Shaping a minibinder for RNA polymerase sigma-70 factor

The target is RNA polymerase sigma-70 factor: MQRSTYTSQLDELNDEVLLEQFRQGNTLAFEELYKRFWGVLYLQAYRILTQEEDAQDIVQEVFTALWTKAANIQLSGSLAAYLYAATRNRVLNMLASKRTYQTHLSSLKHFLSGTNNNSLQYITEKEITARMEREIRALPAKMREVFELSRKTSLTHKEIAHQLQLSQETVKKQISNAIRTLRHKMAHFPFFL

The starting minibinder is: SEAVRNVFLAVKFLLSEYKQGEIDASEAIFIFSDHSDEFRDSSPEDRETIQSLYLYLEIKVSD

Co-folded model of the target and the binder:
Amino acid sequence: MQRSTYTSQLDELNDEVLLEQFRQGNTLAFEELYKRFWGVLYLQAYRILTQEEDAQDIVQEVFTALWTKAANIQLSGSLAAYLYAATRNRVLNMLASKRTYQTHLSSLKHFLSGTNNNSLQYITEKEITARMEREIRALPAKMREVFELSRKTSLTHKEIAHQLQLSQETVKKQISNAIRTLRHKMAHFPFFL
Amino acid sequence: SEAVRNVFLAVKFLLSEYKQGEIDASEAIFIFSDHSDEFRDSSPEDRETIQSLYLYLEIKVSD
Repeated sequence: MQRSTYTSQLDELNDEVLLEQFRQGNTLAFEELYKRFWGVLYLQAYRILTQEEDAQDIVQEVFTALWTKAANIQLSGSLAAYLYAATRNRVLNMLASKRTYQTHLSSLKHFLSGTNNNSLQYITEKEITARMEREIRALPAKMREVFELSRKTSLTHKEIAHQLQLSQETVKKQISNAIRTLRHKMAHFPFFL
Repeated sequence: SEAVRNVFLAVKFLLSEYKQGEIDASEAIFIFSDHSDEFRDSSPEDRETIQSLYLYLEIKVSD
């Protein structure tokens, strides 16, 4: 069997077509999806967990779930977005199971339930959000468009690039520049409210 | 709204913990994300405000 030749033909298909072929029994389509996404999902998990074994476990669990649930998955967006979200959710669950994370989450919940609150004025919350929205509106028009799509939707950088007819590199640069601009503009705004 | 107020207080708590060195930036973001997910069914206006508060937290804890 000429596996490399067959795999080369599969590598020309988009992700969603590969998923459909896997649903129909073509396990080589799943292997292609695995090759496409393993590295990027691993890096996503590793950046947060900083432990190779944990990151490997997360990615393995994501692909195991994809394999077992393929027939029942209904994509609201791209397969890439689904896989990134599945990875992120599993990273959060792993962190949530650790005792240190549970301690900090518990402390937050306790603080929020306090009745004798030194809680901030409602006005202060509105001042932060109003200032942030004002600075977002002040971004250059193309930068604002890219940034708003990134934060208000589940679109990947690739999907934003396609929708706006930009390169992925341009999308990444616009988002990075937007964040850097906002960080500078908000640096003098007090956080101690 | 109560959802927005709750999330705002969470931001204040997490920034205080971050400034005191009790949590790092990654922990602050993930605790916020886990907490704020409870309000994913809020009104569109509240969800937009919660997104702004997330951005504010992210900016303040950036390296």

All structures and binding effects here are model predictions, so experiments might show something different.

What happens when the binder takes the swaps V4Y, I59F and K60I? It underperforms in silico, and the start remains the incumbent, the design to beat. The swaps add greasy surface to helices 1 and 3, but neither design can be placed reliably on the target, so contacts offer no explanation.

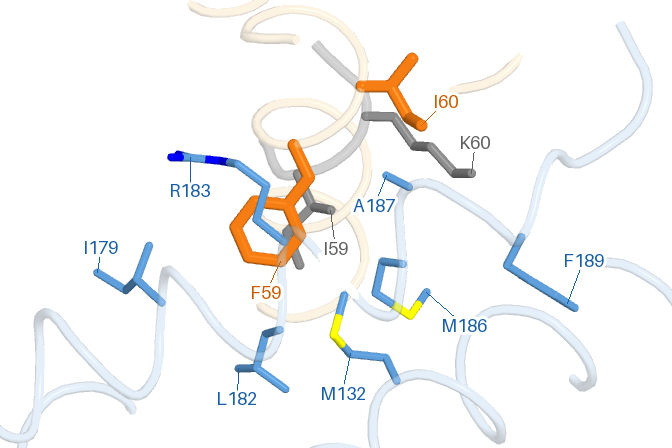
I59F and K60I near target M132, I179 and M186, with old side chains gray, new ones orange and target residues blue. Throughout, dashed lines are the polar contacts of just the one model drawn; the discussion ignores those that don't recur across predictions.

How about F8S in helix 1 with H35F in helix 2? This mutant is predicted to bind worse. One helix loses a ring and the other trades a polar ring for a nonpolar one, but how the binder docks remains uncertain.

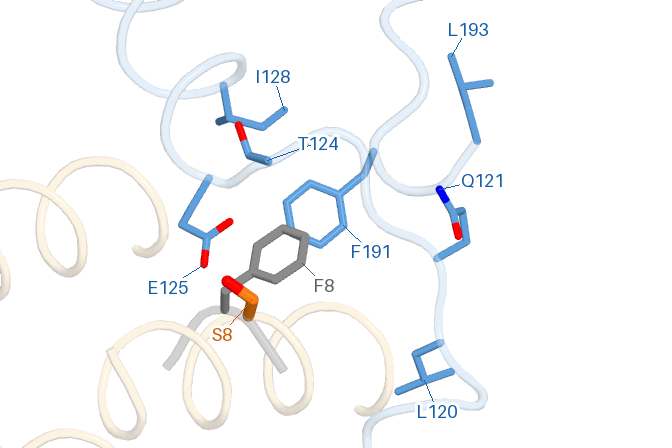
F8S beside target T124, E125 and I128.

What do S26Q, F30L and K60M do? The modelled interaction gets stronger, giving a new incumbent with a credible docked position. In helix 2, Q26 rests against target I48 and hydrogen-bonds to its backbone, while L30 meets target L92. In helix 3, M60 grazes target R183, M186 and A187. A better hydrophobic fit may help, though no swap can be credited alone.

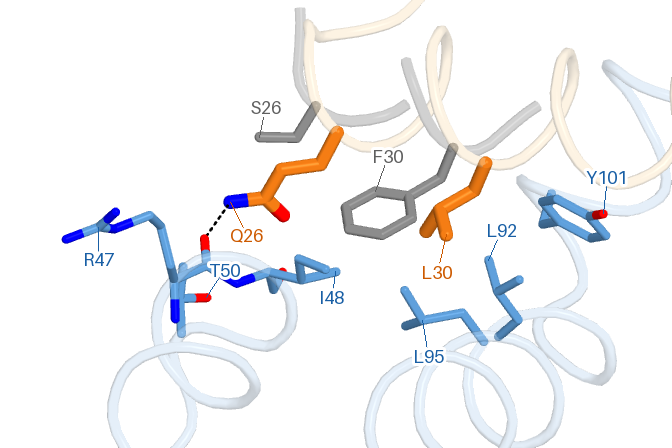
F30L and S26Q near target I48, L92 and L95.

And E27F with S52L? The pair comes out ahead in the prediction and is kept. Binder E27 only brushed target T100, whereas F27 lies against target L95. In helix 3, L52 retains serine's contact with target T129 and adds E133. The extra nonpolar packing seems to outweigh a lost salt bridge between binder E58 and target R151.

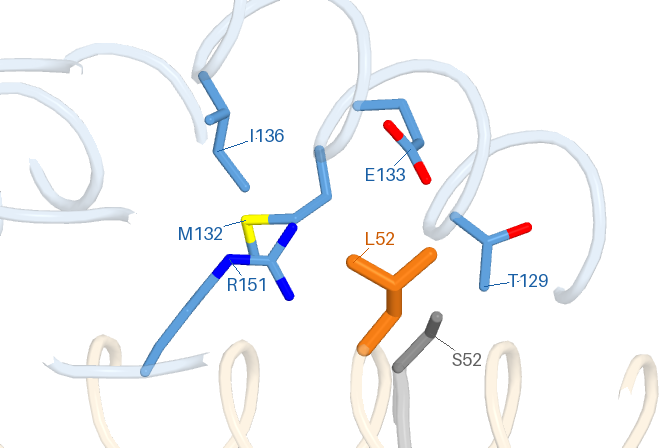
S52L beside target T129, M132 and E133.

What if F8D and M60R introduce charges? Predicted binding is far worse, and the docking becomes unreliable. Binder F8 had nestled among target Q121, T124, E125, I128 and F192. Aspartate there could repel E125, just as arginine at binder position 60 could repel target R183.

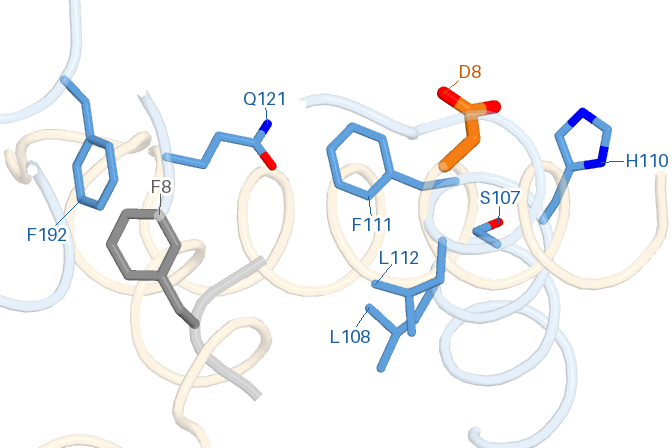
F8D laid onto the incumbent's pose, with target F111, Q121 and F192.

How do the loop swaps E22K and S62L fare? They weaken the modelled interaction. Binder residue 22 still skims target H104, and residue 62 keeps its backbone hydrogen bond to target R183. Helix 1 loses contacts with target T115 and F192, but nothing at the swapped sites explains why.

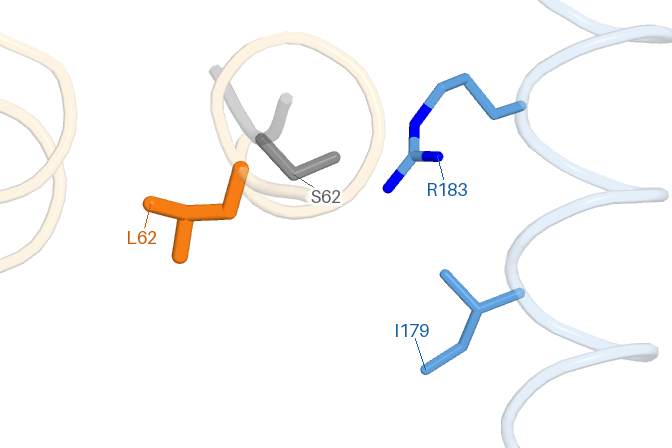
S62L near target I179 and R183.

What comes of F8E, L9M and Q26A? The mutant falls far behind in the prediction. Of the ring's former target partners, binder E8 retains only the like-charged E125. Binder residue 9 shifts from target T115 to F111, and the short A26 lets go of target I48 and L95. Lost packing on both helices is a plausible cause.

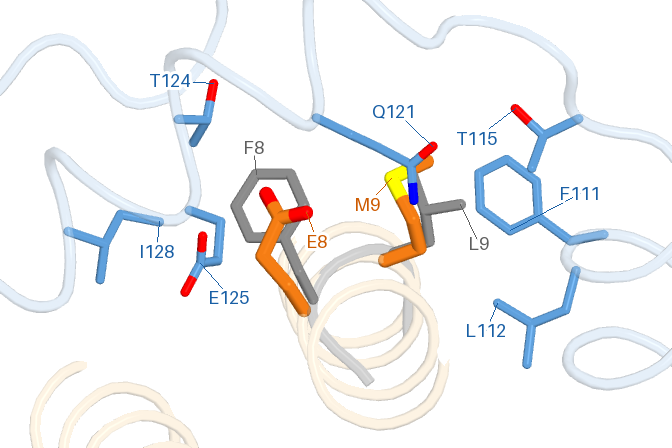
F8E and L9M near target F111, T115 and E125.

Do A3I, I23M and T49K change anything? Together they outperform the incumbent in silico and are carried forward. The contacts say little about why: binder I3 has no lasting partner, loop residue M23 leans on target H104 as isoleucine did, and K49 only grazes target T129. Elsewhere, binder R5 gains target E125, while some packing against target F192 and I48 disappears.

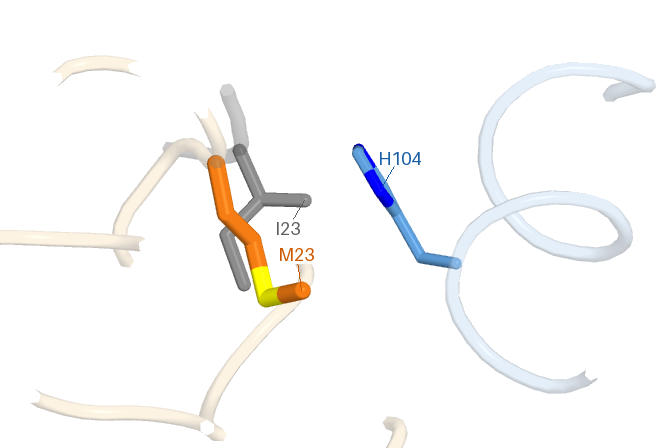
I23M beside target H104.

What about V4T and I59V? Predicted binding is essentially unchanged, so the incumbent stays. Threonine, similar in shape to valine, still touches target E125. The shorter binder V59 gives up target M132 and I179, keeps L182 and picks up R183.

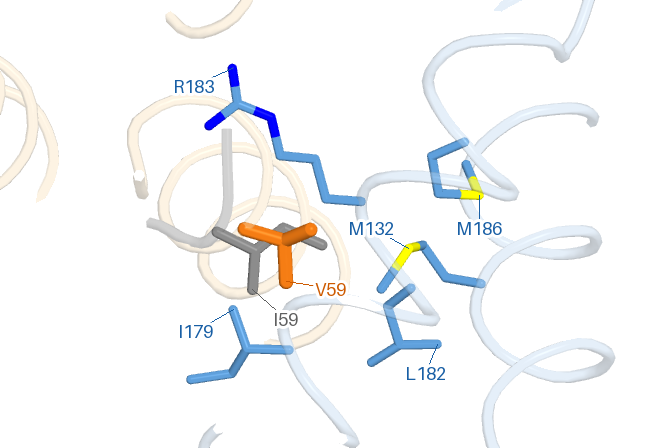
I59V among target M132, I179, L182 and R183.

Where do R5I and F27A lead? The modelled interaction gets much weaker. Binder F27 had spread across target L95, T100, Y101 and H104, and alanine holds none of them. Binder I5 touches target Y122 and E125 but cannot supply arginine's hydrogen bond to N118. Binder L30 and D34 also lose target Y101, suggesting that the ring helps seat its neighbours.

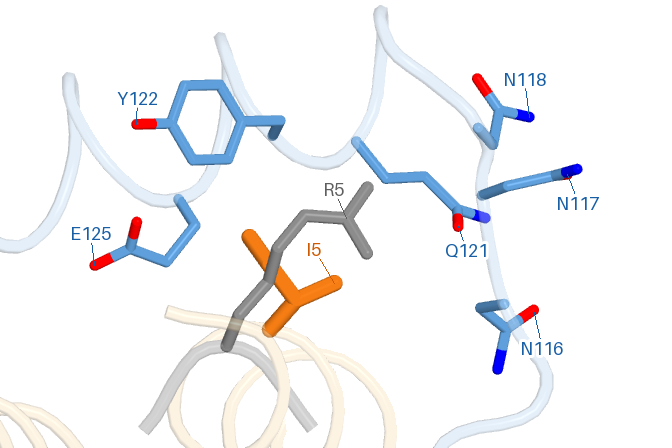
R5I near target N118, Y122 and E125.

How does the combination of I31V, H35F and S62L do? It comes out behind in the prediction. The smaller binder V31 keeps target Y101, L105 and L108 but loses H104, while binder residues 35 and 62 keep their partners. Looser packing may contribute, although H35F and S62L have each appeared in a losing mutant already.

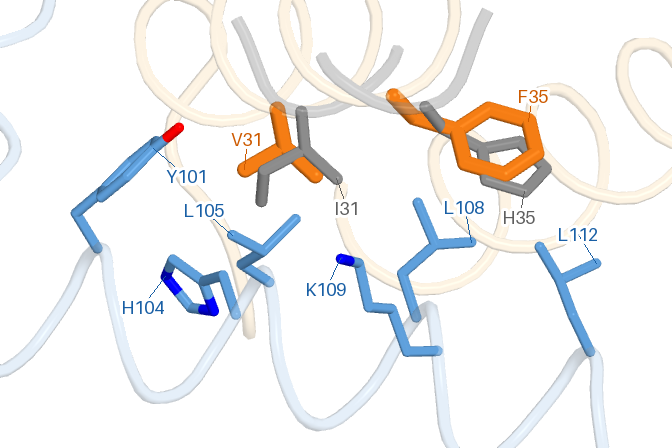
I31V and H35F along target Y101, H104, L108 and L112.

What happens with F8S and I59W? This mutant is predicted to bind better and becomes the incumbent. Binder W59 keeps isoleucine's contacts with target M132, I179 and L182, extends to F147 and R183, and makes a backbone hydrogen bond to R183. Salt bridges also form from binder E48 to target R151 and K152, and from binder K49 to target E133. Binder S8 merely brushes target T124 and E125, so the likelier source of the gain is tryptophan filling a hydrophobic pocket, even as binder L55 eases away from it.

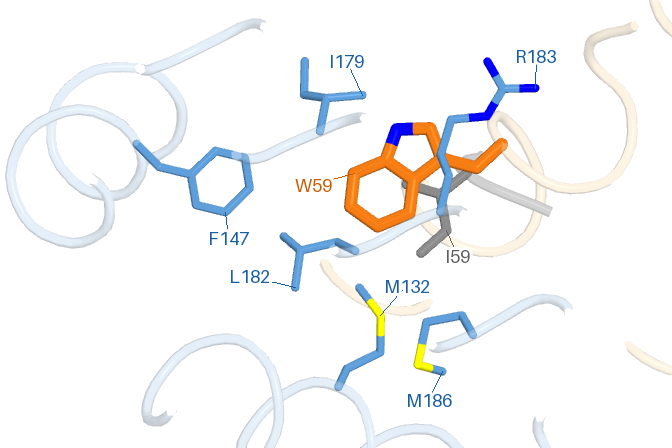
I59W among target M132, F147, I179, L182 and R183.

What do E22K, E48R and W59V bring? The result underperforms in silico. Binder V59 reaches only target L182 and R183, and R48 trades the bridges to target R151 and K152 for one to E133. Binder K22 stays at the fringe of target H104, while H35 loses its contacts. Either the emptier pocket or the reversed charge at 48 could be responsible.

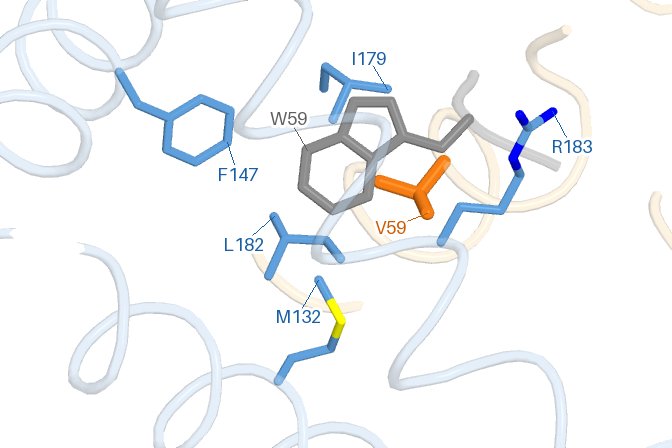
W59V near target M132, F147 and L182.

How do F13W and L30V compare with the incumbent? They come out far behind in the prediction. In helix 1, W13 touches the same target residues as phenylalanine: S107, L108 and F111. Binder V30, however, loses target L92, L95 and A96, keeping only Y101. That points to leucine's reach, though the bulkier ring may also carry a cost.

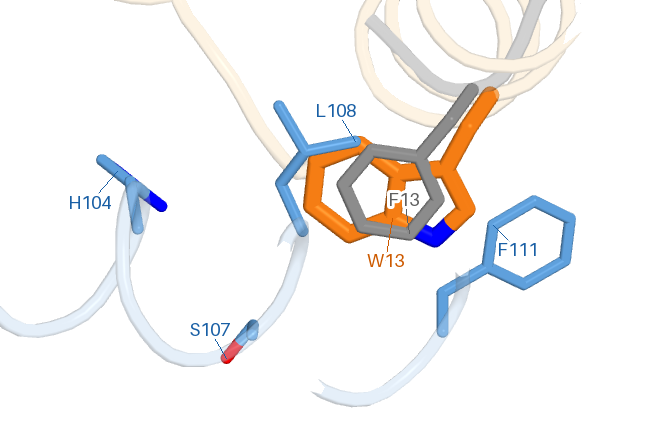
F13W beside target S107, L108 and F111.

What if V4T is paired with H35F? The modelled interaction gets weaker. Binder F35 still lies against target L108 and L112 but lacks histidine's hydrogen bond to K109, and binder T4 loosens from target E125. Salt bridges to target K109, K152 and E133 go too. Since V4T was tolerated alongside I59V, suspicion falls on H35F, which may suit this partly polar site poorly.

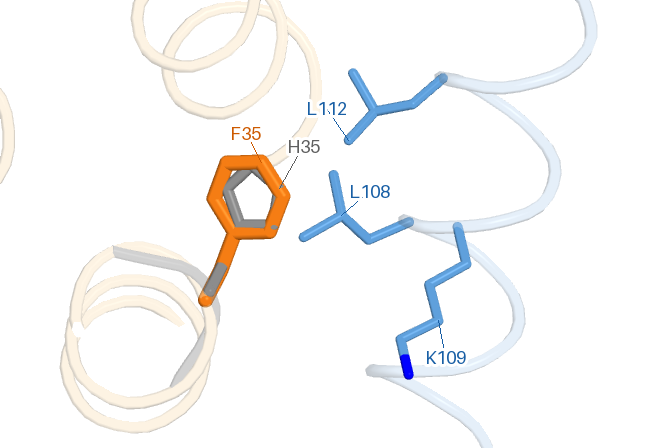
H35F beside target L108, K109 and L112.

What follows from F13I, F27V and M60F? The mutant is predicted to bind far worse, with no dependable placement on the target. Smaller branched side chains replace the rings that covered target L108 and F111 and the patch around Y101, while a rigid ring replaces methionine beside target M186 and A187. Any of these could spoil the fit.

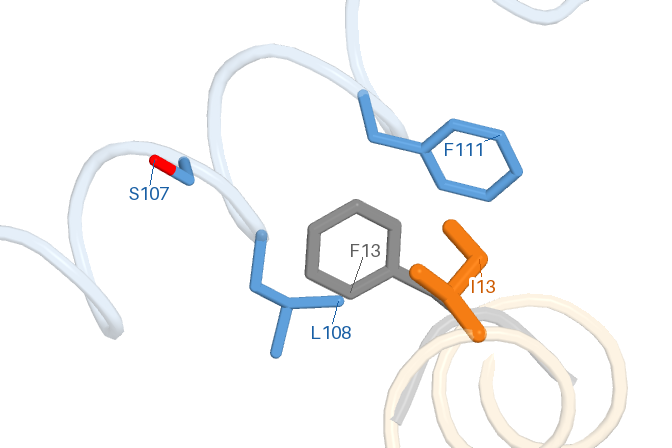
F13I laid onto the incumbent's pose, with target S107, L108 and F111.

And F13I with L55D? This pair underperforms badly in silico and cannot be docked with confidence. Binder L55 only lightly touched target M132, F147 and R151, but aspartate would put a charge at the rim of a greasy pocket. Losing the binder's F13 ring is also a plausible cause.

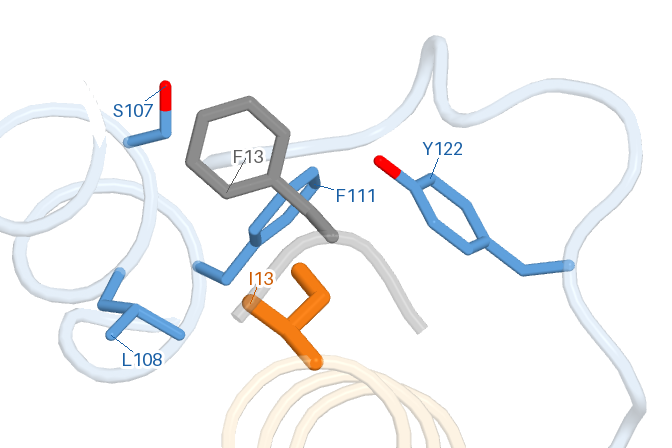
F13I near target S107, L108, F111 and Y122.

The best design overall carries A3I, F8S, I23M, S26Q, E27F, F30L, T49K, S52L, I59W and K60M. It has a confidently modelled interface and is predicted to bind far better than the start: SEIVRNVSLAVKFLLSEYKQGEMDAQFAILIFSDHSDEFRDSSPEDREKIQLLYLYLEWMVSD

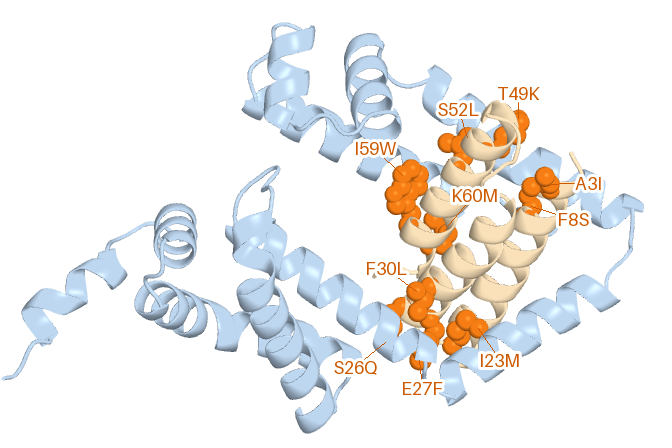
The final complex, with the target pale blue, the binder pale orange and side chains that differ from the start as orange spheres.

For this target, the predictions favor a binder that covers two largely hydrophobic regions, though each preference is inferred from swaps made in groups. The first, running from target L92 to L112, takes phenylalanine at binder positions 13 and 27 and the full reach of L30 and I31. Binder Q26 extends the contact to target I48. The second, around target M132, F147 and I179, suits a large aromatic at binder position 59, with L52, Y56 and M60 packing nearby.

Around these regions, the predictions favor matched polar partners: binder D34 for target Y101, binder H35 and E38 for target K109, binder E48 for target R151 and K152, and binder K49 for target E133. They lean against shrinking binder residues 13, 26, 27, 30 or 31, putting phenylalanine at 35, reversing the charge at 48, or placing an acid at 8 or 55. Position 8 can do without its ring, at least when tryptophan occupies 59.